Mutating a nanobody against a bacterial fatty acid kinase domain

The target is a bacterial fatty acid kinase subunit A-like middle domain-containing protein.

Target sequence: MRRYVLEFVLDTHNASLETIRNSLVEFGDCLQISRINQETAGDSESFKIQIQTEEPTAIFDICSEFGRIKSVKINENGG

Starting nanobody, numbered sequentially along the chain: QVQLQESGGGLVQPGGSLRLSCAASGRLSIYFSMGWFRQAPGKGREFVASISQRTGSTDYTDSVKGRFTISRDNAKNTMYLQMNNLKPEDTATYYCARLVRARPVRSVSDALHWGQGTQVTVSS

Modelled complex:
Amino acid sequence: MRRYVLEFVLDTHNASLETIRNSLVEFGDCLQISRINQETAGDSESFKIQIQTEEPTAIFDICSEFGRIKSVKINENGG
Amino acid sequence: QVQLQESGGGLVQPGGSLRLSCAASGRLSIYFSMGWFRQAPGKGREFVASISQRTGSTDYTDSVKGRFTISRDNAKNTMYLQMNNLKPEDTATYYCARLVRARPVRSVSDALHWGQGTQVTVSS
Repeated sequence: MRRYVLEFVLDTHNASLETIRNSLVEFGDCLQISRINQETAGDSESFKIQIQTEEPTAIFDICSEFGRIKSVKINENGG
Repeated sequence: QVQLQESGGGLVQPGGSLRLSCAASGRLSIYFSMGWFRQAPGKGREFVASISQRTGSTDYTDSVKGRFTISRDNAKNTMYLQMNNLKPEDTATYYCARLVRARPVRSVSDALHWGQGTQVTVSS
């Protein structure tokens, strides 16, 4: 199974850092989540997320329920 | 934004049956689970049953095993709770929830979204 390093931004209204971590930890490792500036309109929070995974589709599917995904970078390990 | 709507509650005599439904709308991941919790007056919400969206694996609190059956219809984005042989202690407001684990889990702290609740009253 190929492994990927994913990096993206997640804008969400209702998911905390802990909630995001708990949902993703089963689908990857080396998970890093940091809050970034709340300069988006409305009350949403933005998180920068980095994770290594063999299931990038699962990561994006999970995060799309939390909110909007943007600034996506995807690299294969060994690339 | 995910929205959850329960239906199917009501008044029923002991020994009766009800089927609760939870219709979900919005962007739904199959990598979450869903569950039913209930709250009697003056008490906290307690776990009743949960089901994995992806696998269909289930879990139940001991007091409902053999009487309640949780199921899902992923095509309709709907979860069900079939409640048979109802007892007065089953009286509560029943809530459906999206749970942020792929496997069935029991904790209120794993809930991301809650429905509005539907009342189940079991009395003579």

Every structure and every effect on binding described here comes from computer prediction, with nothing measured at the bench.

Round 1. What does Q53→L, in the binder's CDR2, do to the starting design?

Prediction: It is expected to enhance affinity, and becomes the baseline. Neither side chain keeps hold of the target, so the effect may be indirect. Elsewhere, binder V100 and R103 reach target S23 and E26 respectively, while binder V2 and S29 lose contacts around target D61 and E65.

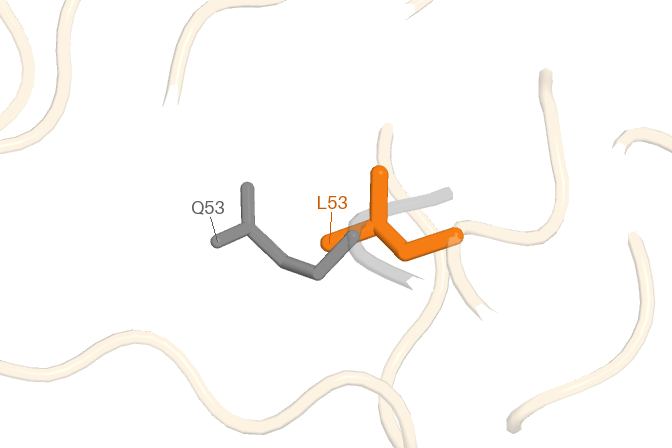
Q53→L has no target residue near enough to draw; close-ups show the old side chain in gray, the new in orange and target residues in blue. Dashes in these pictures mark polar contacts in a single prediction; the discussion ignores those that don't recur across predictions.

Round 2. What if Y31→H and F32→Y in CDR1 are combined with R98→S in CDR3?

Prediction: Expected affinity drops sharply. In the baseline, binder Y31 rests on target F27, A58, D61 and I62, binder F32 lies against target I62, E65 and F66, and binder R98 forms a salt bridge with target E65. The variant cannot be placed reliably on the target, and no single mutation can be blamed.

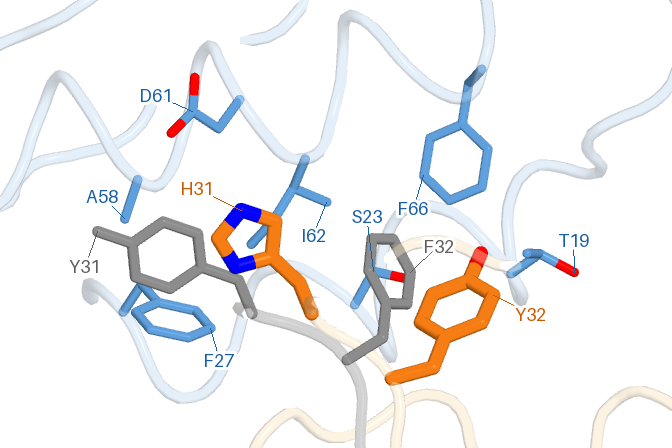
Y31→H and F32→Y, with target F27, A58, D61, I62 and F66.

Round 3. How does R101→S in CDR3 fare?

Prediction: It is expected to reduce affinity. The arginine hydrogen bonds to target N22, whereas serine bonds to target E26. Binder R103 gains a salt bridge with that glutamate, but binder V100 leaves target S23. Arginine's long reach toward the target helix may be worth more than the new polar contacts.

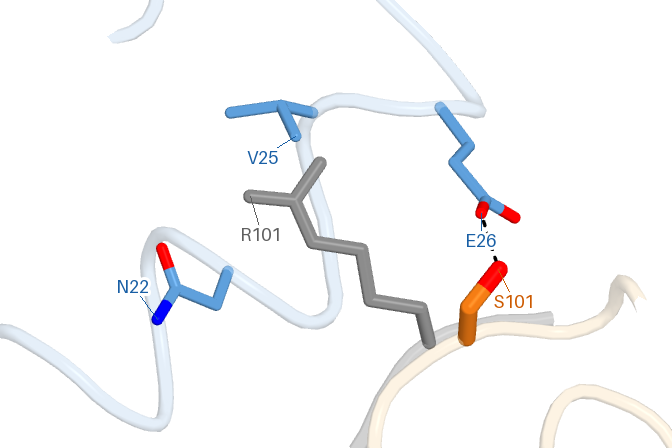
R101→S, with target N22, V25 and E26.

Round 4. What happens with Y31→R in CDR1?

Prediction: A large loss of affinity is expected, and no dependable binding arrangement emerges. Arginine could in principle pair with target D61, but the tyrosine also covers target F27, A58 and I62. That mostly nonpolar patch probably suits tyrosine's ring better than a flexible, charged chain.

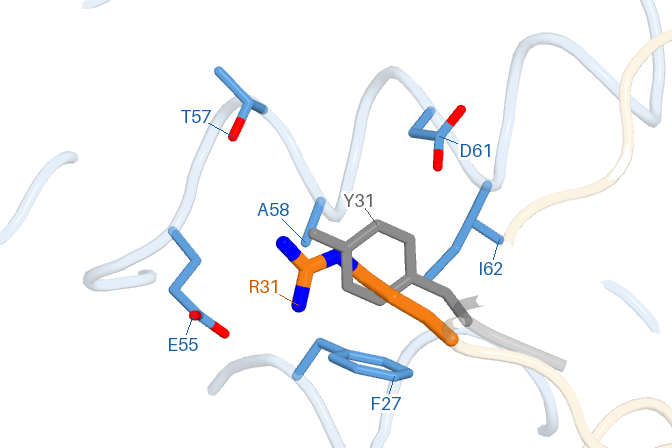
Y31→R, with target F27, E55, A58, D61 and I62.

Round 5. Does S57→D in CDR2 change anything?

Prediction: Expected affinity stays about level, so the baseline stands. Neither serine nor aspartate has a lasting contact with the target, which may be why the added charge is tolerated. Binder R98 packs more against target E65, without evident benefit.

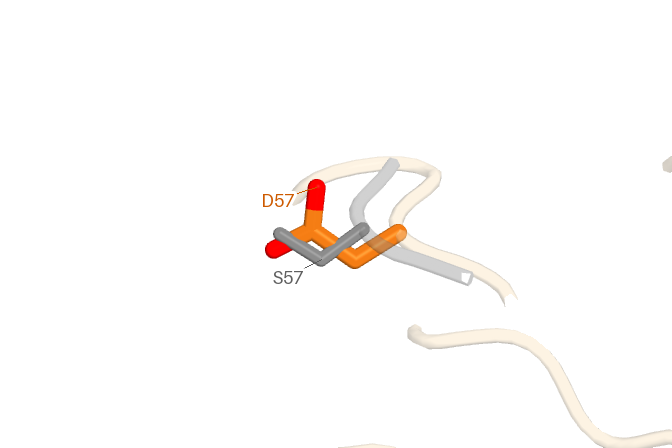
S57→D, with no target residue close enough to show.

Round 6. What comes of R27→K in CDR1?

Prediction: The mutation is expected to leave affinity about the same, and is not kept. The arginine forms a salt bridge with target D61, while lysine keeps the charge but finds no stable partner. That bridge apparently contributes little, as is common for ion pairs exposed to water.

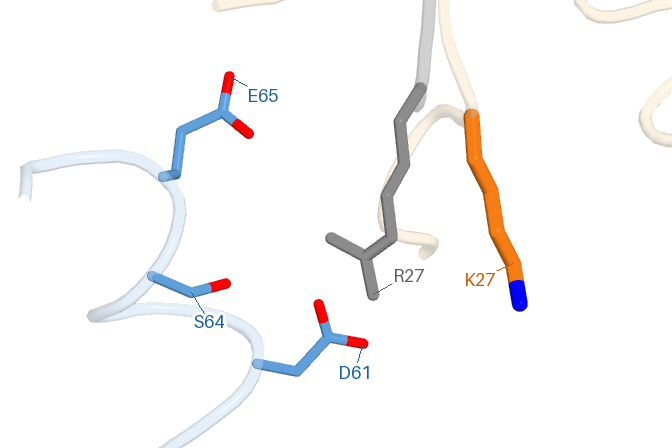
R27→K, with target D61, S64 and E65.

Round 7. How do L28→T in CDR1, S52→A in CDR2 and S109→D in CDR3 perform together?

Prediction: The trio is expected to enhance affinity, and all of it enters the baseline. None of the old side chains holds the target, and of the new ones only T28 grazes it, at E65. Binder V2, R27 and S29 settle against target E65, S64 and D61 respectively, while binder R103 loses a backbone hydrogen bond to target E26. Closer seating along the target helix may help, but the credit cannot be divided among the mutations.

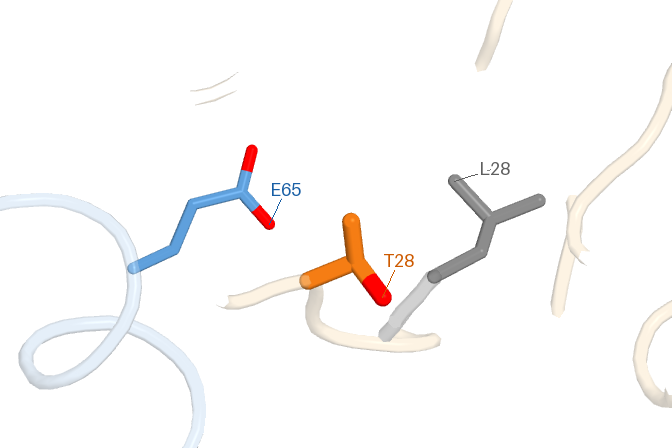
L28→T, with target E65.

Round 8. What is the effect of V100→H in CDR3?

Prediction: Affinity is expected to fall, and valine stays. It nestles against target N22 and S23, whereas histidine rests on target T19 instead. A compact, branched side chain seems to fit this helix face better than a larger, polar ring.

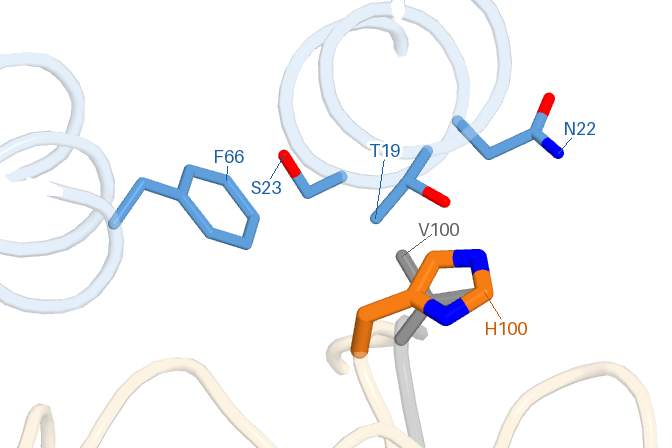
V100→H, with target T19, N22, S23 and F66.

Round 9. Where does Y31→I in CDR1 lead?

Prediction: It is expected to reduce affinity greatly. Isoleucine keeps none of tyrosine's steady contacts with target F27, A58, D61 and I62, and the nanobody shifts. Binder I30 moves onto target D61 and E65 as binder V2 and S29 let go, and binder R27 hydrogen bonds to target S64. Being hydrophobic is apparently not enough at position 31.

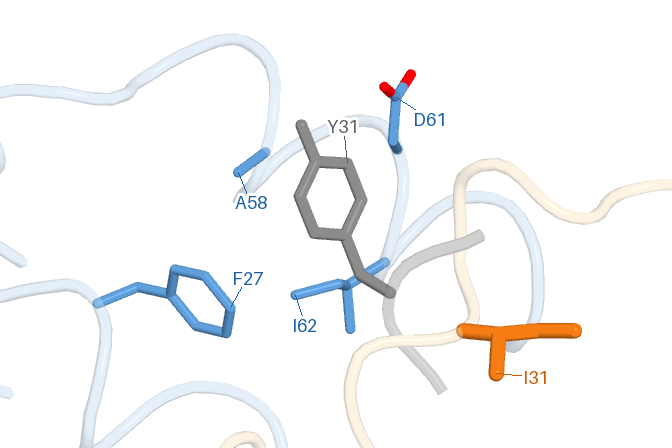
Y31→I, with target F27, A58, D61 and I62.

Round 10. What about R101→T, A102→G and L112→F, all in CDR3?

Prediction: Expected affinity falls a long way. Binder R101 and A102 had packed against target N22 and F27 respectively, but their replacements only brush the target, and binder V100 loses target S23. Phenylalanine at 112 keeps leucine's contact with target T19 and adds target F66. A shorter side chain at 101 and a flexible glycine could loosen the loop, though the individual effects are not separated.

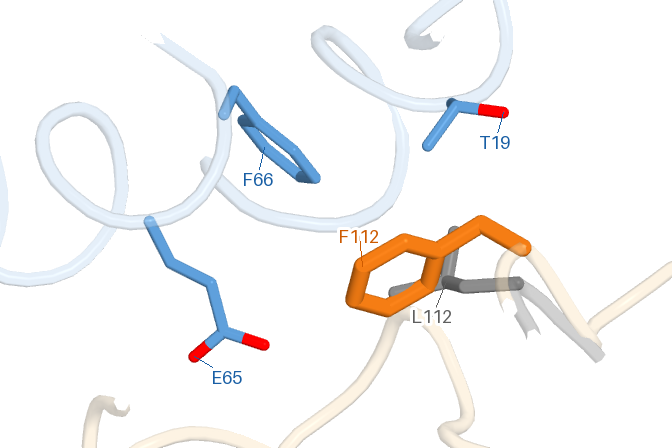
L112→F, with target T19, E65 and F66.

Round 11. Does V105→T in CDR3 make a difference?

Prediction: No real change in affinity is expected, and the baseline keeps valine. Threonine has nearly the same shape, with a hydroxyl replacing a methyl, and neither residue consistently meets the target.

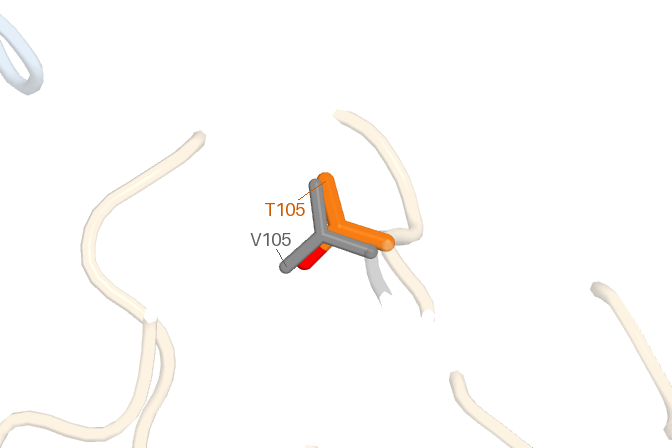
V105→T, with no target residue within drawing range.

Round 12. How does T28→N in CDR1 compare?

Prediction: Expected affinity holds roughly steady, so threonine remains. Both small polar side chains just skim target E65. Binder R27 gains contact with that glutamate while binder S29 slips off target D61, an exchange that seems to matter little.

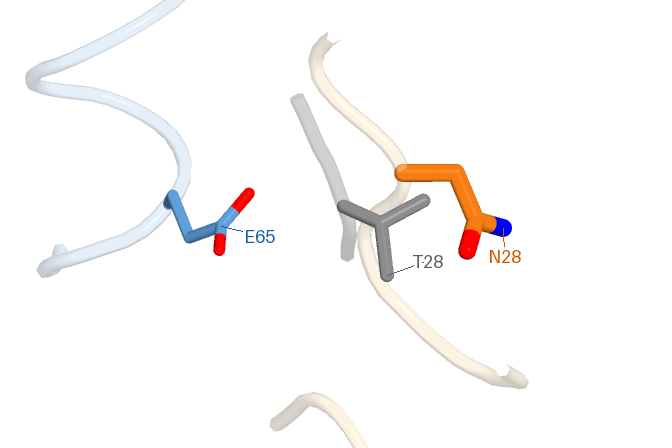
T28→N, with target E65.

Round 13. What follows from F32→I in CDR1?

Prediction: A steep drop in affinity is expected. Phenylalanine sits against target I62, E65 and F66, but isoleucine only grazes E65. Binder V100 moves from target N22 and S23 to F66, and binder L112 reaches target N14 and A15. These adjustments apparently cannot replace the close fit of the phenyl ring.

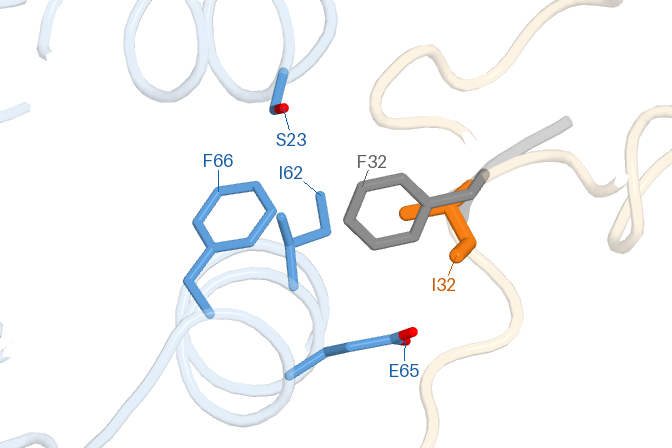
F32→I, with target S23, I62, E65 and F66.

Round 14. What if Y31→L and F32→V in CDR1 accompany L112→V in CDR3?

Prediction: The combination is expected to reduce affinity severely, and yields no trustworthy placement on the target. It removes the rings covering the patch around target I62 and shortens the side chain touching target T19. The result agrees with the isoleucine trials at 31 and 32, but says little about 112 alone.

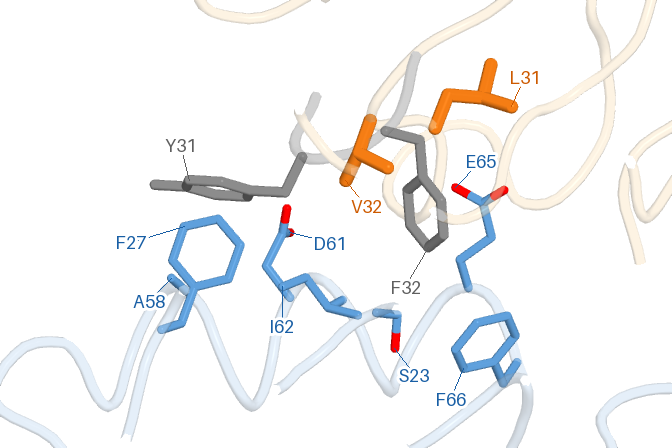
F32→V and Y31→L laid onto the earlier design's pose, with target F27, A58, D61, I62, E65 and F66.

Round 15. How does the site respond to Y31→W in CDR1?

Prediction: Affinity is expected to be much lower. Tryptophan touches the same target residues as tyrosine, F27, A58, D61 and I62, so the contacts do not explain the loss. Together with the other substitutions here, this suggests a need for tyrosine's particular shape or hydroxyl group.

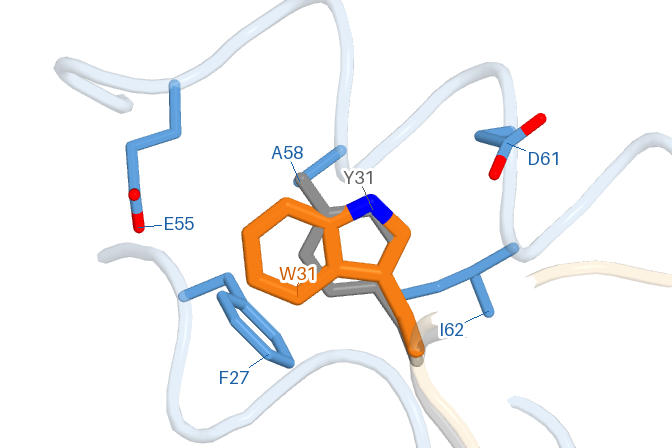
Y31→W, with target F27, E55, A58, D61 and I62.

Round 16. What does R27→A in CDR1 bring?

Prediction: It is expected to enhance affinity, and joins the baseline. Arginine had leaned on target S64, while alanine only just reaches target E65. Binder V2 and S29 also lose packing against target E65 and D61 respectively, so contacts do not account for the gain. As lysine was neutral, one possibility is that a long, flexible side chain here costs more than it returns.

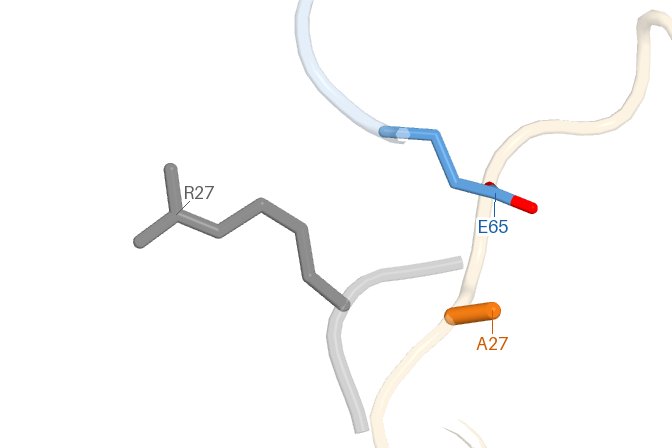
R27→A with target E65, the old binder laid onto the new pose.

Round 17. What does S57→D in CDR2 do on this baseline?

Prediction: Again, expected affinity is essentially unchanged, and serine stays. Position 57 remains off the interface with either residue. Binder R101 loses its hydrogen bond to target N22, hinting that this bond alone is not what makes the arginine useful.

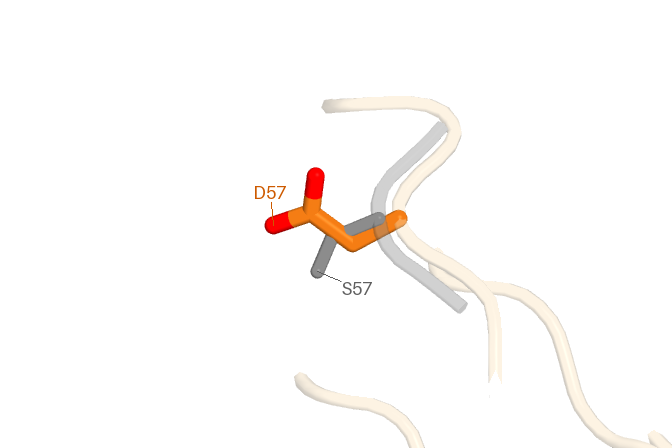
S57→D, with no target residue near enough to appear.

Round 18. What results from F32→Y in CDR1 on its own?

Prediction: It is expected to reduce affinity substantially. Tyrosine keeps the packing against target I62, E65 and F66 and adds a hydrogen bond to the I62 backbone. Binder S29 packs against target E65 and binder R103 gains a salt bridge with target E26, while binder A102 loses its backbone bond to E26. The contacts offer no clear explanation, though a hydroxyl may crowd a spot that fits phenylalanine closely.

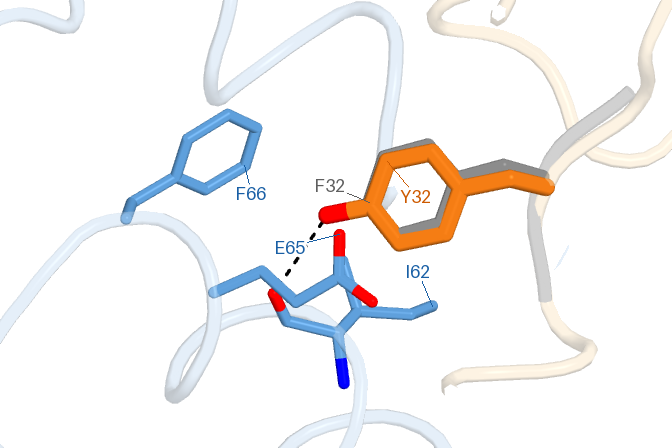
F32→Y, with target I62, E65 and F66.

The best design overall comes from round 16 and carries R27→A, L28→T, S52→A, Q53→L and S109→D. Its modelled interface is confident, and its expected affinity is far above that of the start.

Final sequence: QVQLQESGGGLVQPGGSLRLSCAASGATSIYFSMGWFRQAPGKGREFVASIALRTGSTDYTDSVKGRFTISRDNAKNTMYLQMNNLKPEDTATYYCARLVRARPVRSVDDALHWGQGTQVTVSS

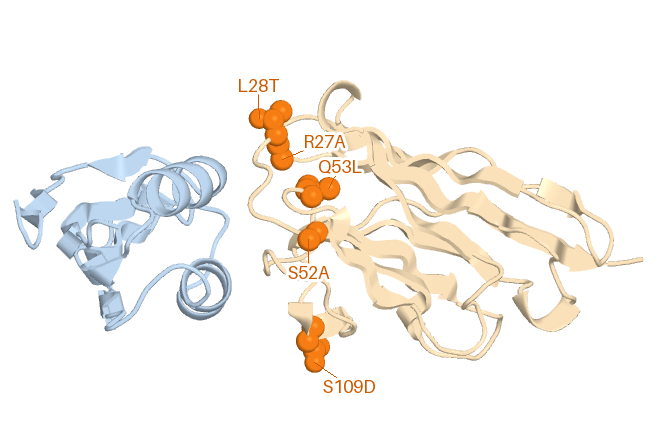
The final complex, with the target in pale blue, the binder in pale orange and side chains that differ from the start as orange spheres.

For this target, the predictions favor a specific aromatic pair in CDR1: binder Y31 over target F27, A58, D61 and I62, and binder F32 against target I62, E65 and F66. Beside them, binder R98 supplies a positive charge to target E65 and the backbone of binder S29 bonds to the same glutamate, though neither position was tested alone.

In CDR3, they favor a compact valine at 100 against target T19, N22 and S23, and a long arginine at 101 against target N22. Binder A102 and R103 cover target F27 and E26, and binder L112 meets target F66, but their individual worth is unresolved.

The predicted gains all come from mutations at the rim or away from the target, including a small alanine at 27. The changes to avoid are replacing either aromatic residue, even with a close relative, putting a bulky ring at 100, and shortening 101. An added hydrogen bond or salt bridge is no guarantee of better predicted affinity when it comes with a change to these core positions.